# Shaping an antibody interface on a TfoX domain

A serine on a target helix lay beneath the antibody's second heavy-chain loop, pressed by aromatic rings and hydrogen-bonded to an asparagine. It belonged to a TfoX N-terminal domain-containing protein from Pseudomonadota.

Target sequence: MAYDEELSDRLQVELEGIMGISEKRMMGGLCFFLDGNMLAGAHRIKSEEPRFMFRVGKDNEAEALGREGAEIVELGGRRMGGLVFVAAEVCDQVALREWISLSMSFVAGLPAKELKG

Starting antibody Fv: VH: EVQLVQSGAEVKKPGSSVKVSCKASGGIFNRFEISWVRQAPGQGLEWMGGIFVFNGLTNYAQKFQGRVTITADESTSTAYMELSSLRSEDTAVYYCARRPYGPGSKTVSWGQGTLVTVSS VL: NFMLTQPHSVSESPGKTVTISCTRSSGSLGRRQVYWYQQRPGSAPTTVIYRGDQRPSGVPDRFSGSIDSSSNSASLTISGLKTEDEADYYCQSRDVSTLGYVFGGGTKLTVL

HC and LC mark the binder's heavy and light chains, each numbered sequentially. All structures and binding effects were computed, and none was checked by experiment. Each round was compared with the baseline, the best design so far.

## The heavy-chain face

We began with HC F52T and HC Y101N. HC Phe52 had rested against target Ser101 and Ser105, and HC Tyr101 against target Met104 and Ala108. The predicted interaction lost strength against the baseline. No reliable pose emerged, and losing either ring could have cost packing.

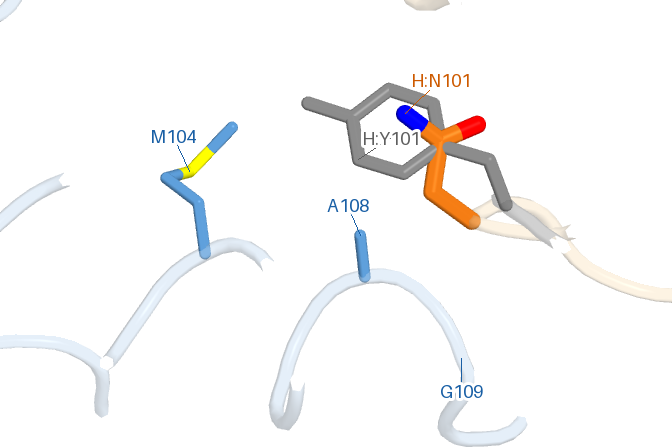
HC Y101N overlaid on the baseline pose, with the old side chain gray, the new one orange, and target Met104, Ala108 and Gly109 blue. Each close-up shows one of several predicted models, with close polar atoms joined by dashes; some don't hold up in repeat predictions, and the text doesn't count them.

Next, HC R31Q accompanied HC F52N. Besides the ring, this removed an arginine that salt-bridged target Asp35 and hydrogen-bonded to the Met19 backbone. Predicted affinity fell. The variant's placement was uncertain, and the lost charge, the lost ring or both may have mattered.

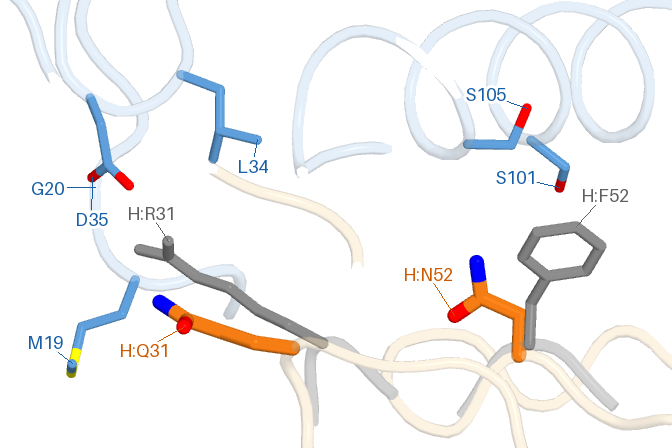
HC R31Q and HC F52N overlaid on the baseline pose, near target Met19, Asp35, Ser101 and Ser105.

## The third loops and their neighbors

HC E33S and LC V96R came together. HC Glu33 had grazed target Ser105, while LC Val96 nestled against target Asn60, Glu63 and Leu102, its backbone hydrogen-bonding to Glu63 and Arg67. The computed verdict was probable impairment. New contacts could not be assigned, but I suspected that arginine crowded the valine's niche.

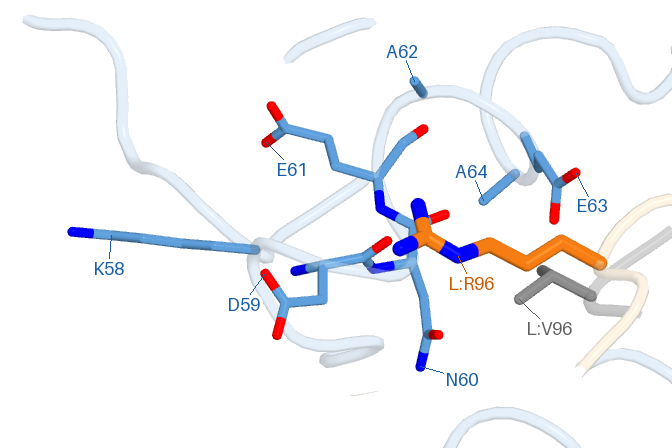
LC V96R overlaid on the baseline pose, near target Asn60 and Glu63.

Then came HC G102D with LC L99R. The glycine had shared a backbone hydrogen bond with target Ala108, and the leucine had touched target Leu102. As I read the prediction, this was a non-event for binding, and the baseline stayed. Yet the pose changed: HC Asp102 brushed target Ile18, while LC Arg99 salt-bridged target Asp35 and bonded to the Ala108 and Leu110 backbones. New polar contacts may have offset what was lost.

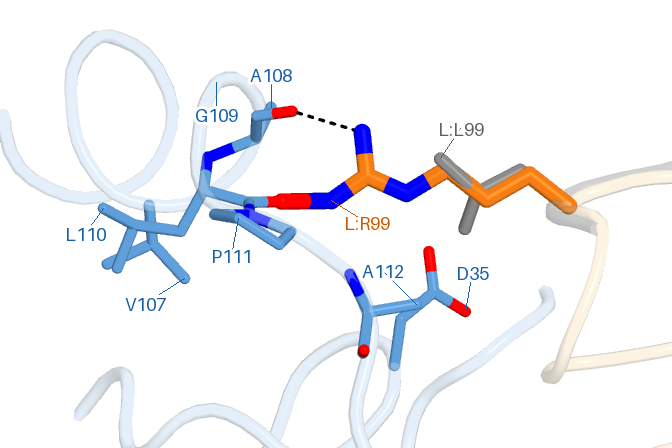
LC L99R near target Asp35, Ala108 and Leu110, with the old binder overlaid on the new pose.

HC Y101R was paired with LC R32Q, replacing the ring on target Met104 and Ala108 and an arginine that lay against target Asp59, bonding through its own backbone. The modeled interaction was weaker than the baseline's. No pose was dependable, though a charge seemed ill suited to the ring's nonpolar patch.

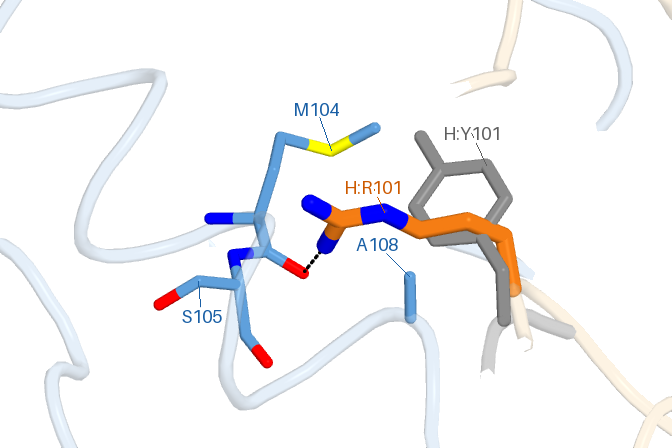
HC Y101R near target Met104, Ser105 and Ala108.

The next round combined HC K106N and LC S97A. The lysine had no consistent target contact, and the serine only skimmed target Glu63 and Arg67. Predicted affinity rose, and both swaps entered the baseline. The contacts at these positions stayed the same and did not explain the gain.

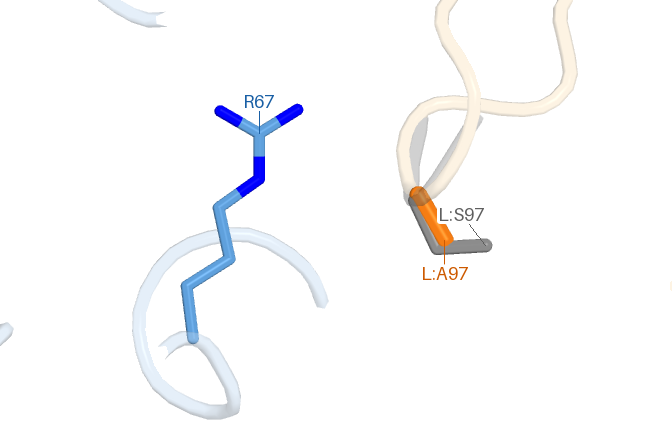
LC S97A near target Arg67.

## The light chain's third loop

LC V96S changed only the valine beside target Asn60, Glu63 and Leu102. The prediction was a large impairment. No trustworthy pose remained, and serine was probably too small or too polar to replace that packing.

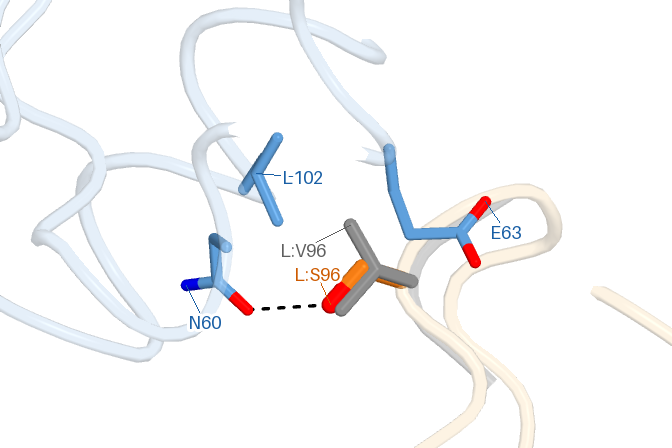
LC V96S near target Asn60, Glu63 and Leu102.

LC R94S replaced an arginine that scarcely reached target Ser105. I read the prediction as a heavy loss for binding. The variant could not be placed reliably. So slight a contact did not explain this, though the arginine might have supported the loops' shape.

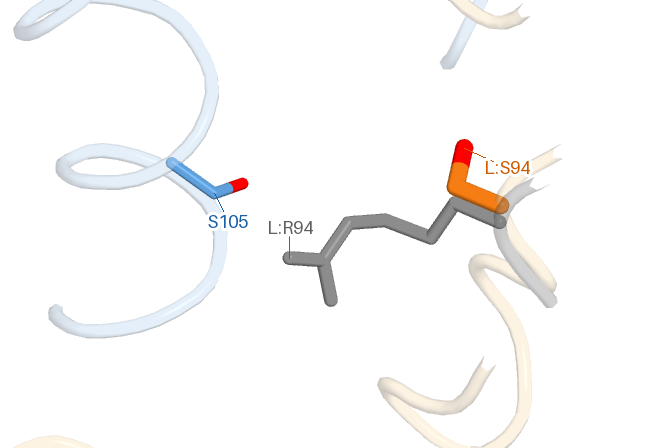
LC R94S near target Ser105.

LC V96T returned to the niche at target Asn60, Glu63 and Leu102. The computed interaction lost much of its strength, and the pose was unresolved. Threonine keeps valine's branched shape but trades a methyl for a hydroxyl, so the niche apparently needed nonpolar character as well as fit.

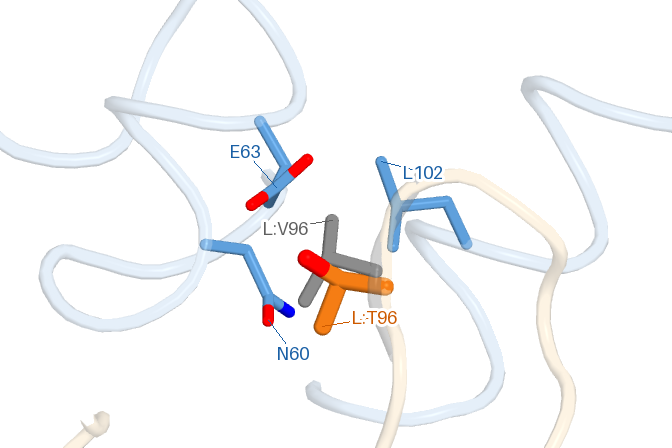
LC V96T near target Asn60, Glu63 and Leu102.

## The aromatic contacts and the first light-chain loop

HC F52Q exchanged the ring, which in this baseline lay on target Ser101, for a flexible amide. Predicted affinity fell sharply, with no clear pose. This single swap suggested that the helix suited a flat, nonpolar cover, even over serine.

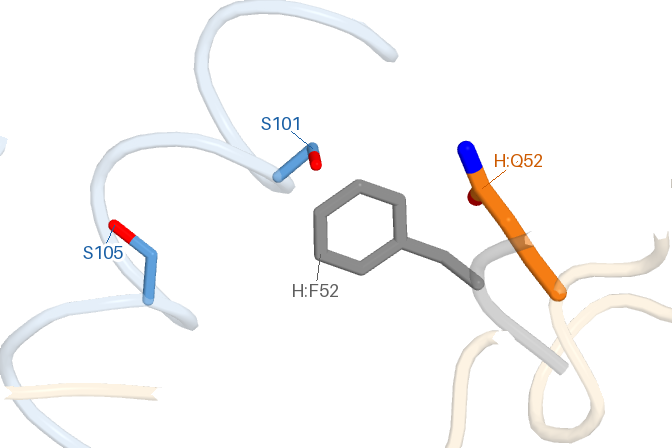
HC F52Q near target Ser101 and Ser105.

HC Y101M arrived with LC R32E. The tyrosine had covered target Met104 and Ala108, and the arginine's backbone had bonded to target Asp59. The computed verdict was probable improvement, and both were carried forward. Methionine kept the packing, glutamate kept the backbone bond, and neighboring LC Arg31 gained its own backbone bond to target Asp59. Unlike asparagine or arginine, methionine offered a nonpolar side chain to a nonpolar patch, which may have helped, but neither swap could be credited alone.

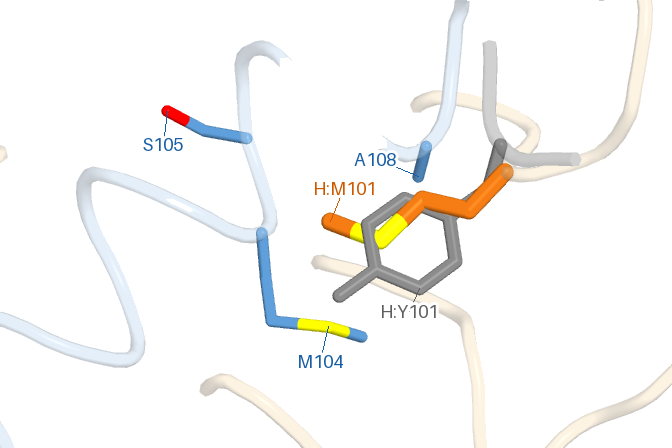
HC Y101M near target Met104, Ser105 and Ala108.

HC F54L was tried with LC G30E. The phenylalanine had sat among target Ile18, Ile100 and Met104, while the glycine grazed target Asp59. To my eye, this was a large predicted loss for binding. The geometry was uncertain: leucine may have underfilled the hydrophobic patch, or glutamate may have crowded or repelled the aspartate.

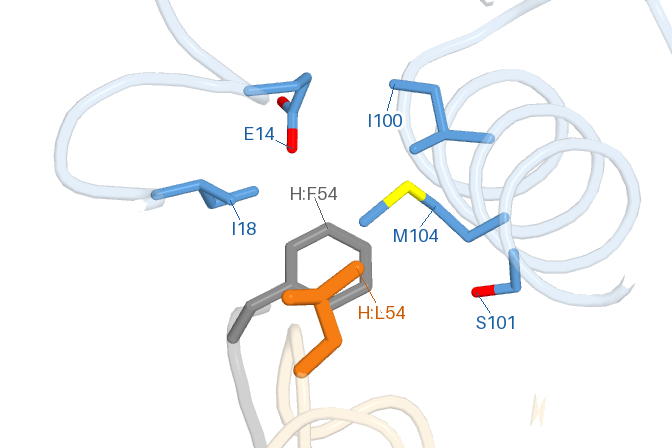
HC F54L near target Ile18, Ile100 and Met104.

## Along the target helix

HC N55Y came with HC P103G. The asparagine had hydrogen-bonded to target Ser101 and, through its backbone, to Arg97; the proline had leaned on target Asp35 and Ala112. The modeled interaction weakened greatly, leaving no convincing pose. Tyrosine might have disrupted those bonds, or glycine might have loosened its loop.

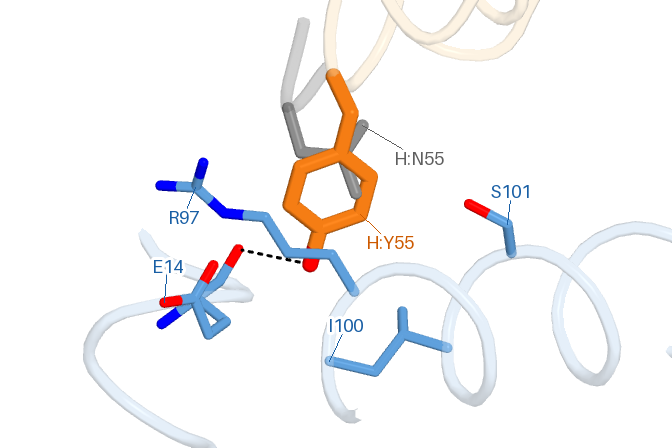
HC N55Y near target Arg97 and Ser101.

HC F52Y and HC L57I altered the ring on target Ser101 and the leucine against target Glu98. Expected affinity dropped steeply. Without a settled pose, I could only infer that the added hydroxyl, the shifted branch or both fitted poorly.

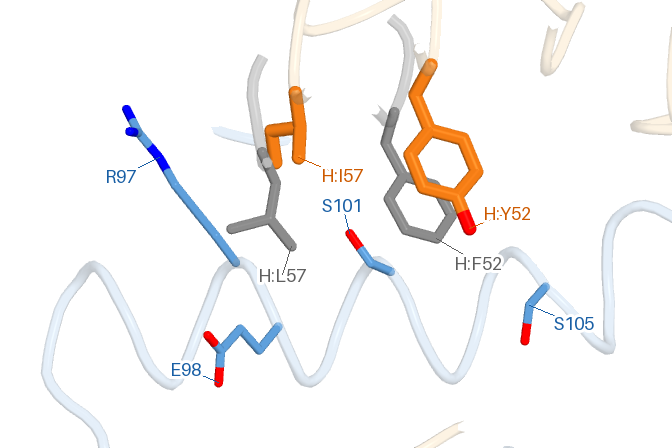
HC F52Y and HC L57I near target Glu98, Ser101 and Ser105.

LC L99V shortened a leucine that lay across target Glu98 and Leu102. The forecast was severe impairment. Valine merely brushed target Arg67, probably lacking the reach to keep that packing. Arginine had been tolerated here, but with a partner swap and in another pose.

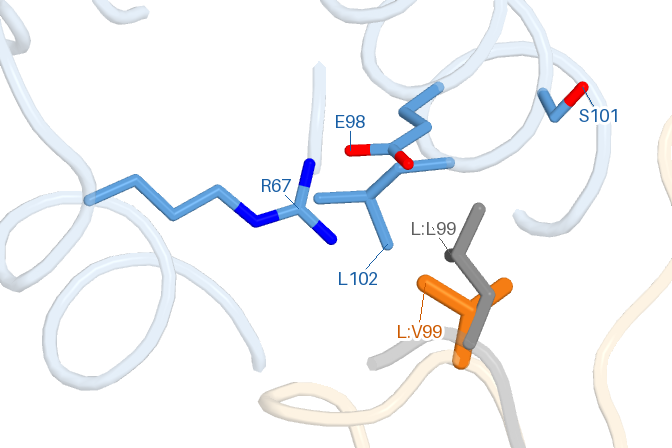
LC L99V near target Arg67, Glu98 and Leu102.

## The polar edges

LC R31S replaced an arginine whose backbone bonded to target Asp59. The way I saw it, this was a predicted gain for binding, and it joined the baseline. Serine kept that bond and added a side-chain hydrogen bond to the same aspartate, while LC Glu32 gained packing on target Phe106. A short donor seemed to let the loop settle more snugly.

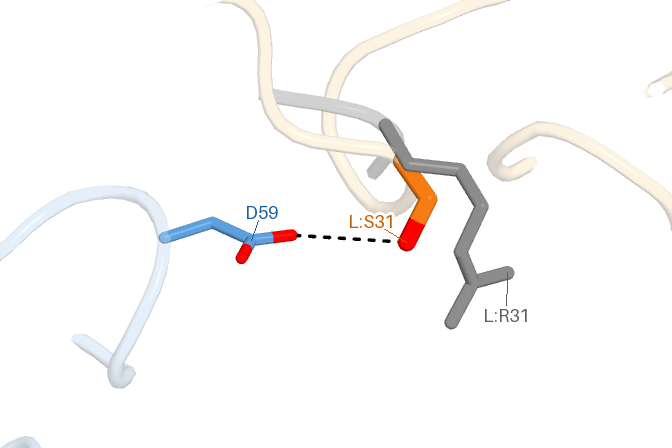
LC R31S near target Asp59.

HC N55E and LC A97F changed the asparagine bonded to target Arg97 and Ser101 and the alanine skimming target Glu63 and Arg67. The predicted interaction was far weaker than the baseline's. No new contacts could be trusted. Glutamate lacks asparagine's donor group, and phenylalanine may have been too bulky, so either was a possible cause.

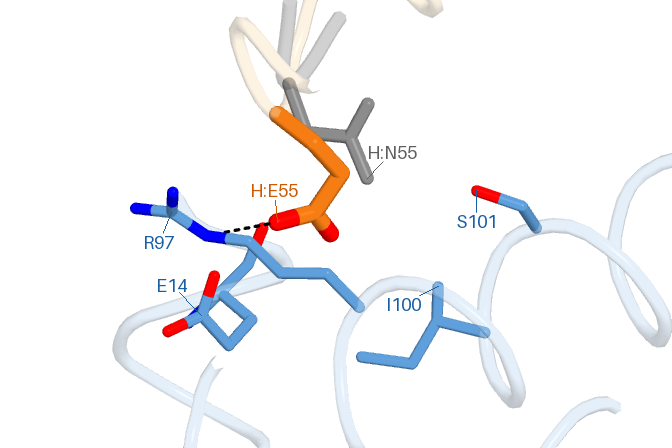
HC N55E near target Glu14, Arg97 and Ser101.

## The whole interface

The best design carried HC Y101M and K106N with LC R31S, R32E and S97A. Its predicted binding was far better than the start's, and its interface was modeled with moderate confidence.

Final sequence: VH: EVQLVQSGAEVKKPGSSVKVSCKASGGIFNRFEISWVRQAPGQGLEWMGGIFVFNGLTNYAQKFQGRVTITADESTSTAYMELSSLRSEDTAVYYCARRPMGPGSNTVSWGQGTLVTVSS VL: NFMLTQPHSVSESPGKTVTISCTRSSGSLGSEQVYWYQQRPGSAPTTVIYRGDQRPSGVPDRFSGSIDSSSNSASLTISGLKTEDEADYYCQSRDVATLGYVFGGGTKLTVL

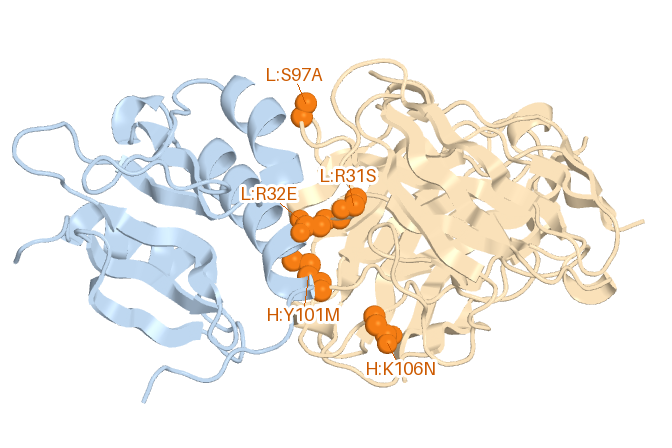
The final complex, with the target pale blue, the binder pale orange and the changed side chains as orange spheres.

So what did this target want? The predictions favored nonpolar cover along its helix. The clearest cases were HC Phe52 over target Ser101 and Ser105, and LC Val96 and LC Leu99 around target Leu102. Paired swaps gave less direct support to HC Phe54 on the hydrophobic patch and HC Met101 against target Met104 and Ala108.

Around that core, the predictions favored a short hydrogen-bond donor, LC Ser31, at target Asp59. The best design also retained HC Asn55 at target Ser101 and HC Arg31 at target Asp35, though neither was tested alone.

The changes they most clearly disfavored were polar replacements for HC Phe52 or LC Val96, shortening LC Leu99, and trading LC Arg94 for serine, however slight its contact looked.